# Substitutions in an antibody Fv against bovine ABR

The binder covers a largely helical surface of bovine active breakpoint cluster region-related protein (ABR), where charged side chains and a neighboring loop border a hydrophobic patch. The binder is an antibody Fv, with each chain numbered sequentially rather than by an antibody convention. All structures and outcomes here come from computation, not experiment.

Target sequence: VKISVVTKRERSKVPYIVRQCVEEVEKRGIEEVGIYRISGVATDIQALKAVFDANNKDILLMLSDMDINAIAGTLKLYFRELPEPLLTDRLYPAFMEGIALSDPAAKENCMMHLLRSLPDPNLITFLFLLEHLKRVAEKEPVNKMSLHNLATVFGPTLLRPSEVESKAHLTSAADIWSHDVMAQVQVLLYYLQHPPISF

Starting Fv: VH: EVQLVQSGGGLVKPGGSLRLSCAASGFTFSSYYMNWVRQAPGKGLEWVSYISWSGSYTDYADSVKGRFTISRDNAKNSLYLQMNSLRAEDTAVYYCARELTPGARYEAFDIWGQGTMVTVSS VL: DIQMTQSPSSVSASIGDRVTITCRASQSISSILNWYQQKPGKAPKLLIYAASSLQSGVPSRFSGSGSGTYFTLTISSLQAEDFAVYFCQQYYSIPYTFGGGTKVDIK

Predicted starting complex, target first:
Amino acid sequence: VKISVVTKRERSKVPYIVRQCVEEVEKRGIEEVGIYRISGVATDIQALKAVFDANNKDILLMLSDMDINAIAGTLKLYFRELPEPLLTDRLYPAFMEGIALSDPAAKENCMMHLLRSLPDPNLITFLFLLEHLKRVAEKEPVNKMSLHNLATVFGPTLLRPSEVESKAHLTSAADIWSHDVMAQVQVLLYYLQHPPISF
Amino acid sequence: EVQLVQSGGGLVKPGGSLRLSCAASGFTFSSYYMNWVRQAPGKGLEWVSYISWSGSYTDYADSVKGRFTISRDNAKNSLYLQMNSLRAEDTAVYYCARELTPGARYEAFDIWGQGTMVTVSS
Amino acid sequence: DIQMTQSPSSVSASIGDRVTITCRASQSISSILNWYQQKPGKAPKLLIYAASSLQSGVPSRFSGSGSGTYFTLTISSLQAEDFAVYFCQQYYSIPYTFGGGTKVDIK
Repeated sequence: VKISVVTKRERSKVPYIVRQCVEEVEKRGIEEVGIYRISGVATDIQALKAVFDANNKDILLMLSDMDINAIAGTLKLYFRELPEPLLTDRLYPAFMEGIALSDPAAKENCMMHLLRSLPDPNLITFLFLLEHLKRVAEKEPVNKMSLHNLATVFGPTLLRPSEVESKAHLTSAADIWSHDVMAQVQVLLYYLQHPPISF
Repeated sequence: EVQLVQSGGGLVKPGGSLRLSCAASGFTFSSYYMNWVRQAPGKGLEWVSYISWSGSYTDYADSVKGRFTISRDNAKNSLYLQMNSLRAEDTAVYYCARELTPGARYEAFDIWGQGTMVTVSS
Repeated sequence: DIQMTQSPSSVSASIGDRVTITCRASQSISSILNWYQQKPGKAPKLLIYAASSLQSGVPSRFSGSGSGTYFTLTISSLQAEDFAVYFCQQYYSIPYTFGGGTKVDIK
């Protein structure tokens, strides 16, 4: 289900699954070594996702008892399973062109314009996630997660080509490490290093 | 210097209409979500509505949904609340408020207008 | 809707006293809670956001704490200008609901 549908149904600005997973990581996981890099137990991740999908009263209890790496994994799974990536597949070619610009001023103008071109729910959720990832990286001495590490985890998750475009060149599971993976990481790293909400 | 200046209140009969205005200055108006909050005489605060920075997204308290319409004109740095089918229980001071960056952890109403009284009575 | 219950509804205290106001949410709102001060005839003024972060220009005698469902606002040494009504507000979900207010009277 698209993010815009979820936020309208919930009457929220950020999907509750995103907000609640982020807040639990902030509470219990900010000092966890390898947070977001280490995989949680797959059955725990699927169970928590199912409880969120069902809007179950047990969500708060499950969050308090769940291994923090499973909560982080649930957040990653949510973004990975979106029918359209958070930064949209429509804007994918533009993000790839923008990050490749050599002139710093032109790059900044282009990259900020692209964010403003996102639907509001996508942009708000991205800014929410971005601010969280910055706070995780501020604790790098303890959790061992740099901005670059976080961009590596989330870049390809948030920015992907359309299925139609991907099928035209699909070869196998090796597509996970396509030519574009480095650029996808650089897009997210750019925004982590040049936060758009600093006015 | 950062200011929200309100106008458009008054006395109106039940079933009537009013349009409230809120003029912004001292900041980039189009970069912020805007809200209306009301306070009945001697009562607490009640959130009424928000509007996104472009105006594409809005939401309303159930008590006013279908009767009130929030809008903005970014070229004029102005926020509006059109109030139709007014009822006695809509009597309140209405505030416009600027919302700190939506979606960020630090969401709050940091700048408020001075308030505009709306009285709905026979 | 998330209900916000504030207590006490009023308090009388002397200049220099420590005053504590509590706010309870009907469900967890994490740390997404704000505190406002409102003086008679004036608009509310933001004091605290994100449960504990002090807004620019607000005196350090104000502090906030809490997460989940229980939150407090503390005025460490009450001053004459602190006579006002204080409101908590959850920003976790729409509708953004406020507590009923706590009137602080200086005796």

In the starting model, heavy-chain Y33, W53 and Y57 rest against the target helix carrying D120 and I124. Heavy-chain D59, E99, R105 and E107 form salt bridges with target R11, K13, E26 and R19, respectively. The light chain lies along the target helix bearing Y16, R19, Q20 and E23. Each trial modifies the template, meaning the best design so far, and is judged against it.

## Trial 1: heavy-chain Y33→W + S54→Q

The Y33→W + S54→Q variant shows reduced predicted binding to the target. In CDR-H1, tryptophan covers target K13 and I124, as tyrosine does. In CDR-H2, serine only grazes target D120, whereas the longer glutamine hydrogen-bonds to it and to the backbone of target R116. Elsewhere, however, heavy-chain D59 and Y60 lose their polar contacts with target R11, which may outweigh the local gain. Neither substitution is kept.

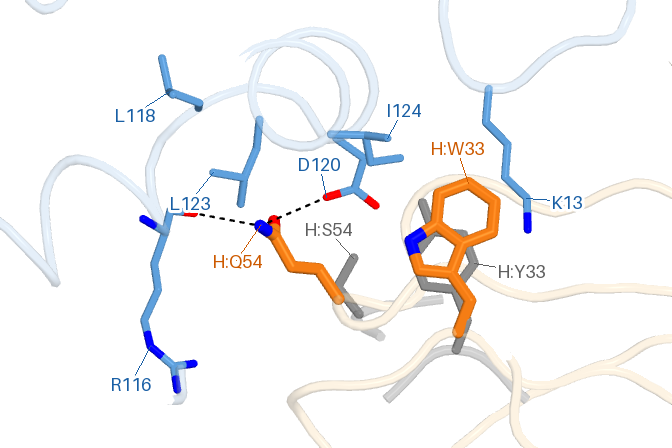
Heavy-chain Y33→W + S54→Q near target K13, R116, D120 and I124, with old side chains in gray, new ones in orange and target residues in blue. Dashes in these pictures mark polar contacts in a single prediction; some don't hold up in repeat predictions, and the text doesn't count them.

## Trial 2: heavy-chain S54→K + light-chain I94→E

With S54→K + I94→E, the modelled complex seems more loosely bound. The lysine donates a hydrogen bond to the backbone of target R116. In CDR-L3, glutamate preserves isoleucine's packing against target R11 and adds a salt bridge and a backbone hydrogen bond. Heavy-chain D59 and Y60 again lose their bonds to that arginine, so the new acid may simply displace existing partners. The template stands.

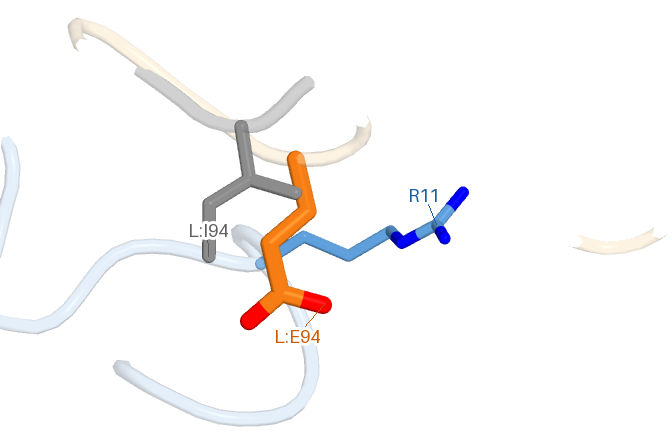
Light-chain I94→E beside target R11.

## Trial 3: heavy-chain G103→Y

Predicted binding with G103→Y holds. This CDR-H3 glycine makes only glancing contact with target V14, I124 and F128, while the tyrosine rests against target E131. Meanwhile, the light chain loses packing against target Y16, R19 and E23. The gain and losses plausibly cancel, and the template retains glycine.

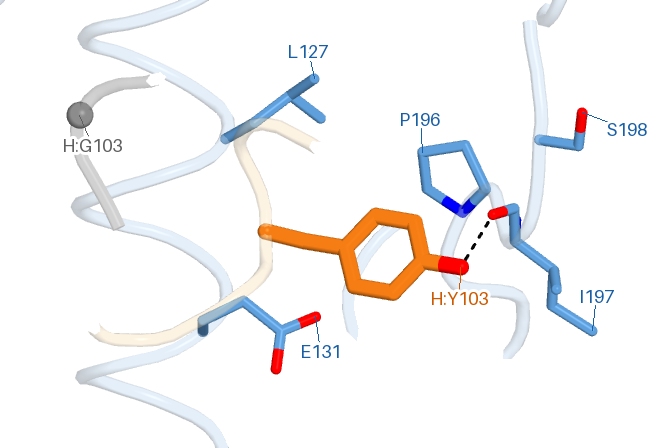
Heavy-chain G103→Y near target L127, E131 and I197, with the old binder superimposed on the new pose.

## Trial 4: heavy-chain S54→R + G103→S

The S54→R + G103→S variant shows improved predicted binding. Where serine scarcely reaches target D120, arginine forms a salt bridge with it and hydrogen-bonds to the backbones of target R116 and L118. Its guanidinium group can donate in several directions, which suits an acid flanked by backbone carbonyls. Heavy-chain S103 adds packing against target L127 and a hydrogen bond to target E131.

The pose shifts, bringing heavy-chain W53 onto target L127 and F199 at the expense of some light-chain contacts. The benefit cannot be assigned to either substitution alone, and both enter the template.

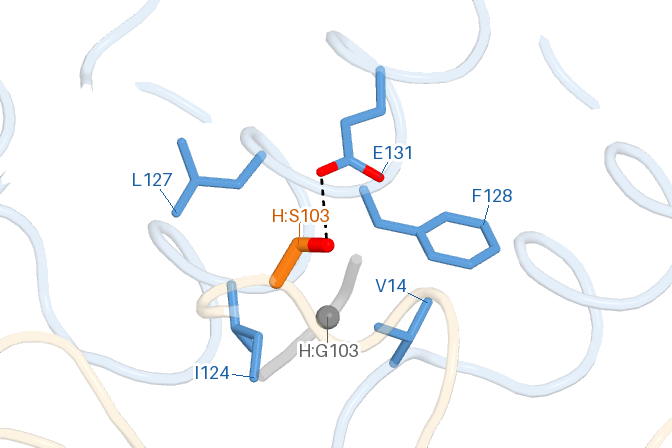
Heavy-chain G103→S among target V14, I124, L127, F128 and E131.

## Trial 5: heavy-chain W53→K

With W53→K, the predicted complex seems more loosely bound. The CDR-H2 tryptophan spreads across target D120, L123, I124, L127 and F199, of which lysine retains only F199. Neighboring heavy-chain R54 also loses its salt bridge and its hydrogen bonds to the target backbone. A broad ring probably both covers this mostly hydrophobic patch and positions the arginine, as a flexible, charged side chain cannot. The substitution is discarded.

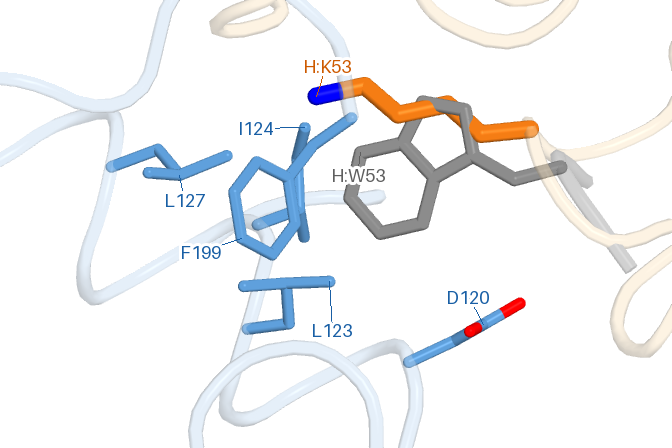
Heavy-chain W53→K with target D120, L123, I124, L127 and F199.

## Trial 6: heavy-chain S103→G + E107→R

Predicted binding with S103→G + E107→R worsens sharply. The variant cannot be placed reliably on the target, so only the old contacts offer evidence. Glycine removes the hydroxyl that bonds to target E131. Arginine reverses the charge of a CDR-H3 glutamate that lies against target K13 and pairs with target R19. Repulsion from these basic residues is a likely contributor, although it is not tested separately. The template is unchanged.

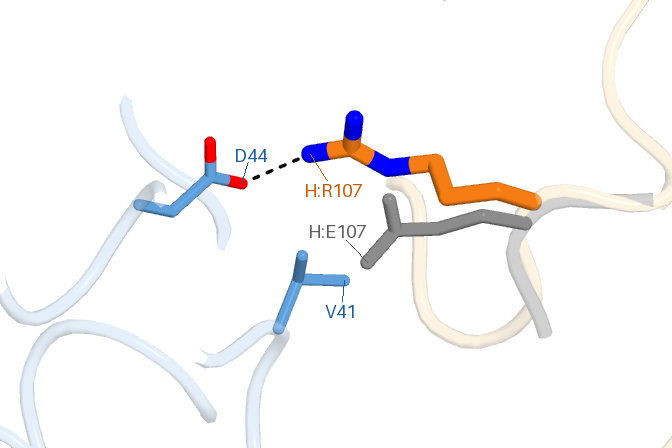
Heavy-chain E107→R with target V41 and D44, the old binder overlaid on the new pose.

## Trial 7: heavy-chain S56→K

The S56→K variant shows reduced computed binding. This CDR-H2 serine sits at the fringe of target D120, but lysine finds no stable partner despite its complementary charge. Heavy-chain Y33 loses its packing against target I124, and heavy-chain W53 leaves target L127 and F199. New CDR-H1 contacts with target F199 apparently fail to compensate, and serine stays.

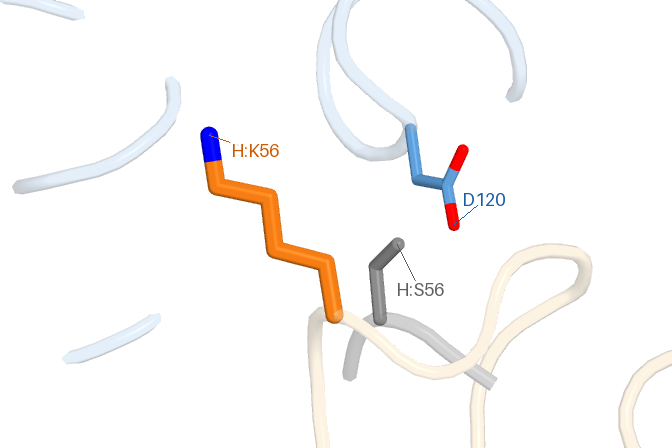
Heavy-chain S56→K near target D120.

## Trial 8: light-chain I32→H

With I32→H, the modelled complex seems more tightly bound. In CDR-L1, isoleucine lies against target R19. Histidine preserves that contact while also touching target E23 and hydrogen-bonding to it. Its imidazole ring offers both a flat packing face and polar nitrogens, which probably suits this charged helix better than a hydrocarbon does. Here the gain belongs to a single substitution, which joins the template.

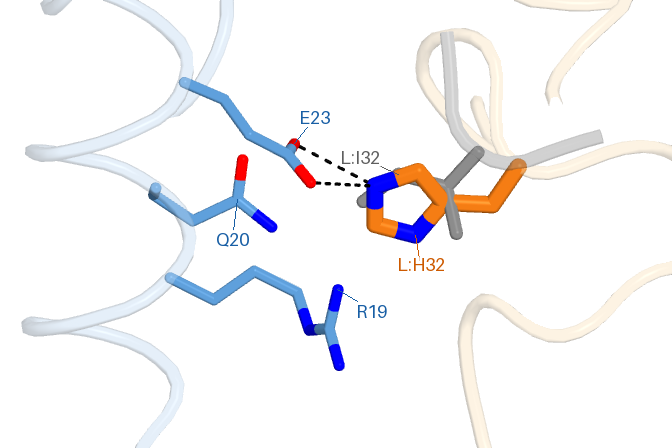
Light-chain I32→H beside target R19, Q20 and E23.

## Trial 9: heavy-chain D59→A + A104→L

Computed binding with D59→A + A104→L worsens. Alanine removes the CDR-H2 salt bridge to target R11, although light-chain D1 forms one instead. In CDR-H3, leucine merely repeats the contacts of A104, packing against target K13 and I124 and bonding through its backbone to target R19. Heavy-chain W53 also loses packing against target D120 and F199. The missing charge, the added bulk or both could be responsible, and the pair is dropped.

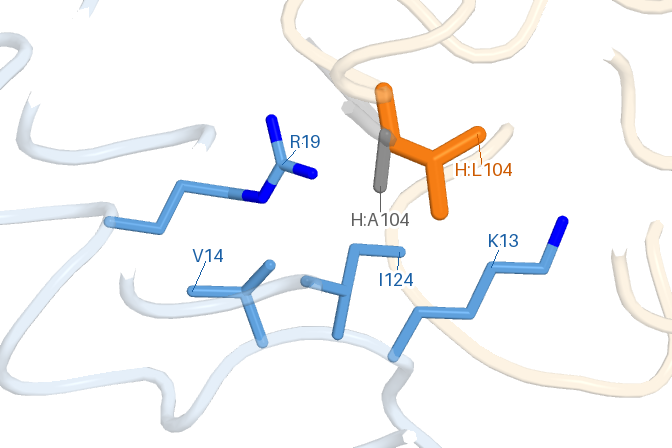
Heavy-chain A104→L among target K13, V14, R19 and I124.

## Trial 10: heavy-chain S103→R + A104→Y + R105→W

The S103→R + A104→Y + R105→W variant shows reduced predicted binding. Heavy-chain R103 gives up serine's hydrogen bond to target E131 and approaches the like charge of target K134. Heavy-chain Y104 makes no lasting contact. Heavy-chain W105 reaches target I124, L127 and F128, but CDR-H3 loses its salt bridges to target E26 and R19 and its backbone hydrogen bonds to the latter. Hydrophobic packing seems a poor exchange for this polar network, and the template stands.

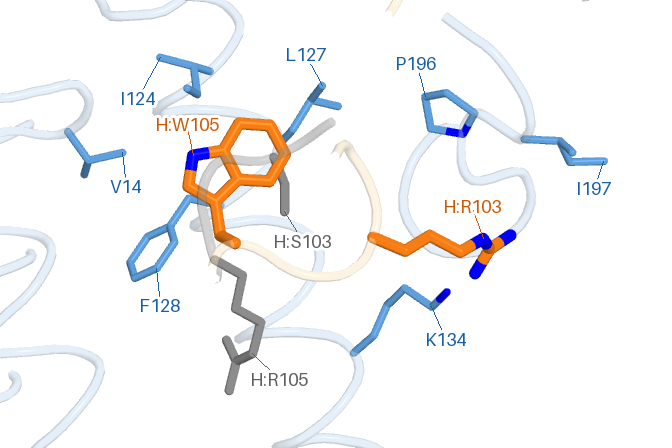
Heavy-chain S103→R + R105→W near target I124, L127, F128 and K134.

## Trial 11: heavy-chain W53→F + A104→G + R105→K

With W53→F + A104→G + R105→K, the predicted complex seems more tightly bound. Phenylalanine covers the same patch as tryptophan, except for target L127, and its backbone hydrogen-bonds to target D120. Glycine gives up alanine's packing but keeps the backbone bond to target R19. Lysine preserves arginine's bonds to target R19 and E26 and rests against target F128 instead of R135, though that positive charge remains close.

Smaller side chains of similar chemistry may let the loops settle more comfortably, but their individual effects are unresolved. All three are carried forward.

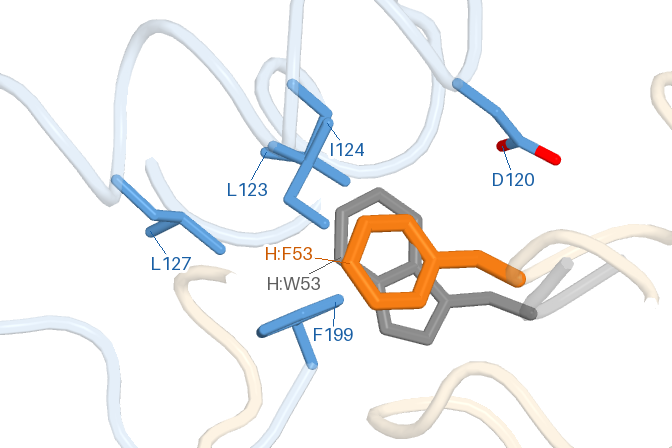
Heavy-chain W53→F with target D120, L123, I124, L127 and F199.

## Trial 12: heavy-chain S56→K + light-chain S30→H

Predicted binding with S56→K + S30→H holds. In this template heavy-chain S56 hydrogen-bonds to target D120, and lysine forfeits that bond. In CDR-L1, histidine replaces a marginal contact with target E23 by packing against target Q20 and L60. Given trial 7, histidine may be offsetting a cost of lysine, although the templates differ. Neither is adopted.

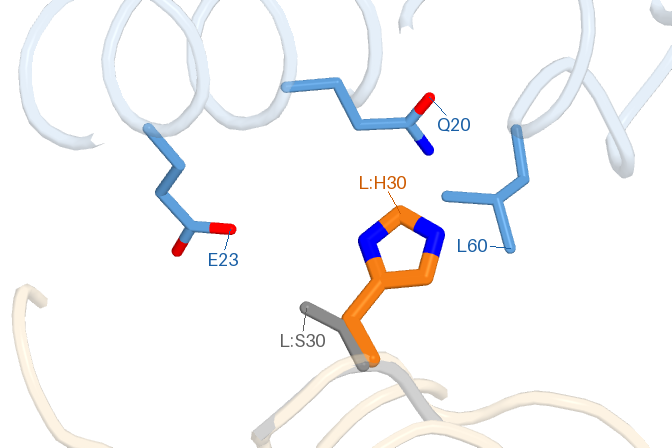
Light-chain S30→H near target Q20, E23 and L60.

## Trial 13: heavy-chain G104→I + K105→I

The G104→I + K105→I variant shows greatly reduced predicted binding. Heavy-chain I104 only brushes target E131, while heavy-chain I105 lies against target I124 and F128. Both positions lose their backbone hydrogen bonds to target R19, and the salt bridge to target E26 disappears. The loss of backbone contacts suggests that these β-branched residues reshape the loop as well as removing a charge. The template is retained.

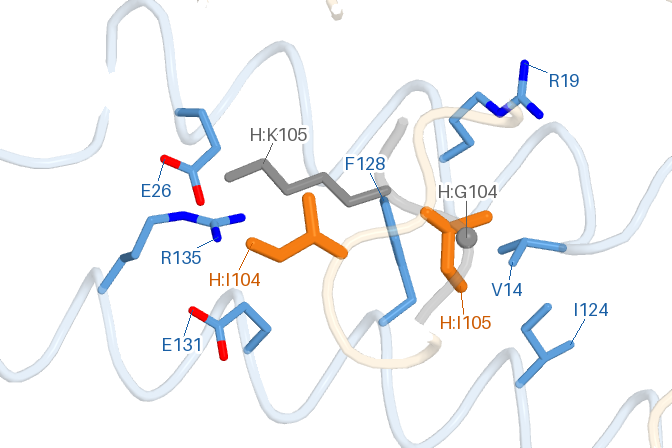
Heavy-chain G104→I + K105→I among target R19, E26, I124, F128 and E131.

## Trial 14: heavy-chain S30→M

With S30→M, the modelled complex seems about as tightly bound as before. This CDR-H1 position exchanges a hydrogen bond to the backbone of target F199 for packing against target R116. Heavy-chain K105 gains a salt bridge to target E131, while heavy-chain T28 loses packing against target S198. The changes appear to balance, and serine remains.

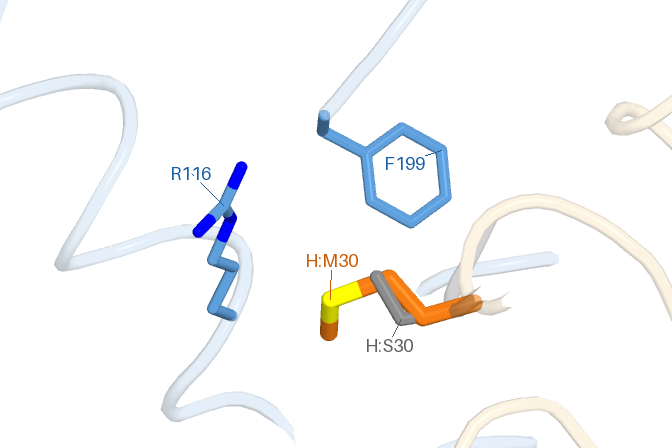
Heavy-chain S30→M near target R116 and F199.

## The resulting design

The best design is the template from trial 11, whose predicted binding is far better than that of the starting Fv and whose interface is modelled with confidence. It carries heavy-chain W53→F + S54→R + G103→S + A104→G + R105→K and light-chain I32→H.

Final Fv: VH: EVQLVQSGGGLVKPGGSLRLSCAASGFTFSSYYMNWVRQAPGKGLEWVSYISFRGSYTDYADSVKGRFTISRDNAKNSLYLQMNSLRAEDTAVYYCARELTPSGKYEAFDIWGQGTMVTVSS VL: DIQMTQSPSSVSASIGDRVTITCRASQSISSHLNWYQQKPGKAPKLLIYAASSLQSGVPSRFSGSGSGTYFTLTISSLQAEDFAVYFCQQYYSIPYTFGGGTKVDIK

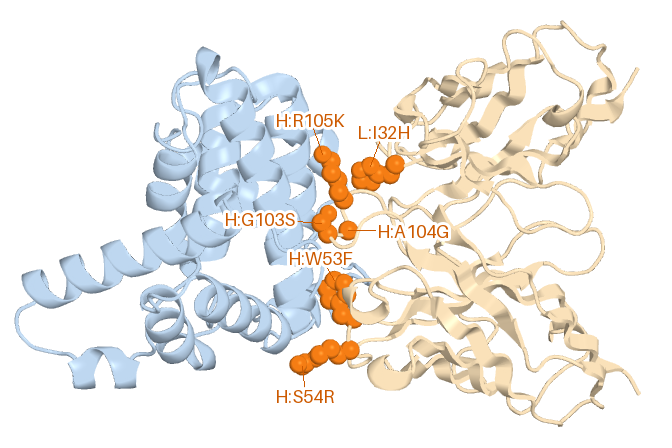
The whole final complex, with the target in pale blue, the binder in pale orange and side chains that differ from the start as orange spheres.

## What this surface wants from a binder

The predictions favor an aromatic ring at heavy-chain 53, over target L123, I124 and F199, and histidine at light-chain 32, against target R19 and E23. Single substitutions support both preferences. Combined substitutions point to arginine at heavy-chain 54 for target D120, serine at heavy-chain 103 for target E131, a very small residue at heavy-chain 104 beside target R19, and a basic residue at heavy-chain 105 for target E26. The favored designs also retain acids at heavy-chain 59, 99 and 107, facing target R11, K13 and R19, although position 99 is never varied.

The predictions disfavor lysine at heavy-chain 53 and, on its own, at heavy-chain 56. They also disfavor combinations that reverse the charge at heavy-chain 107, detach heavy-chain 59 from target R11, or put bulky hydrophobic residues at heavy-chain 104 and 105. On this surface, a new contact is most promising when the aromatic packing and the surrounding salt bridges survive alongside it.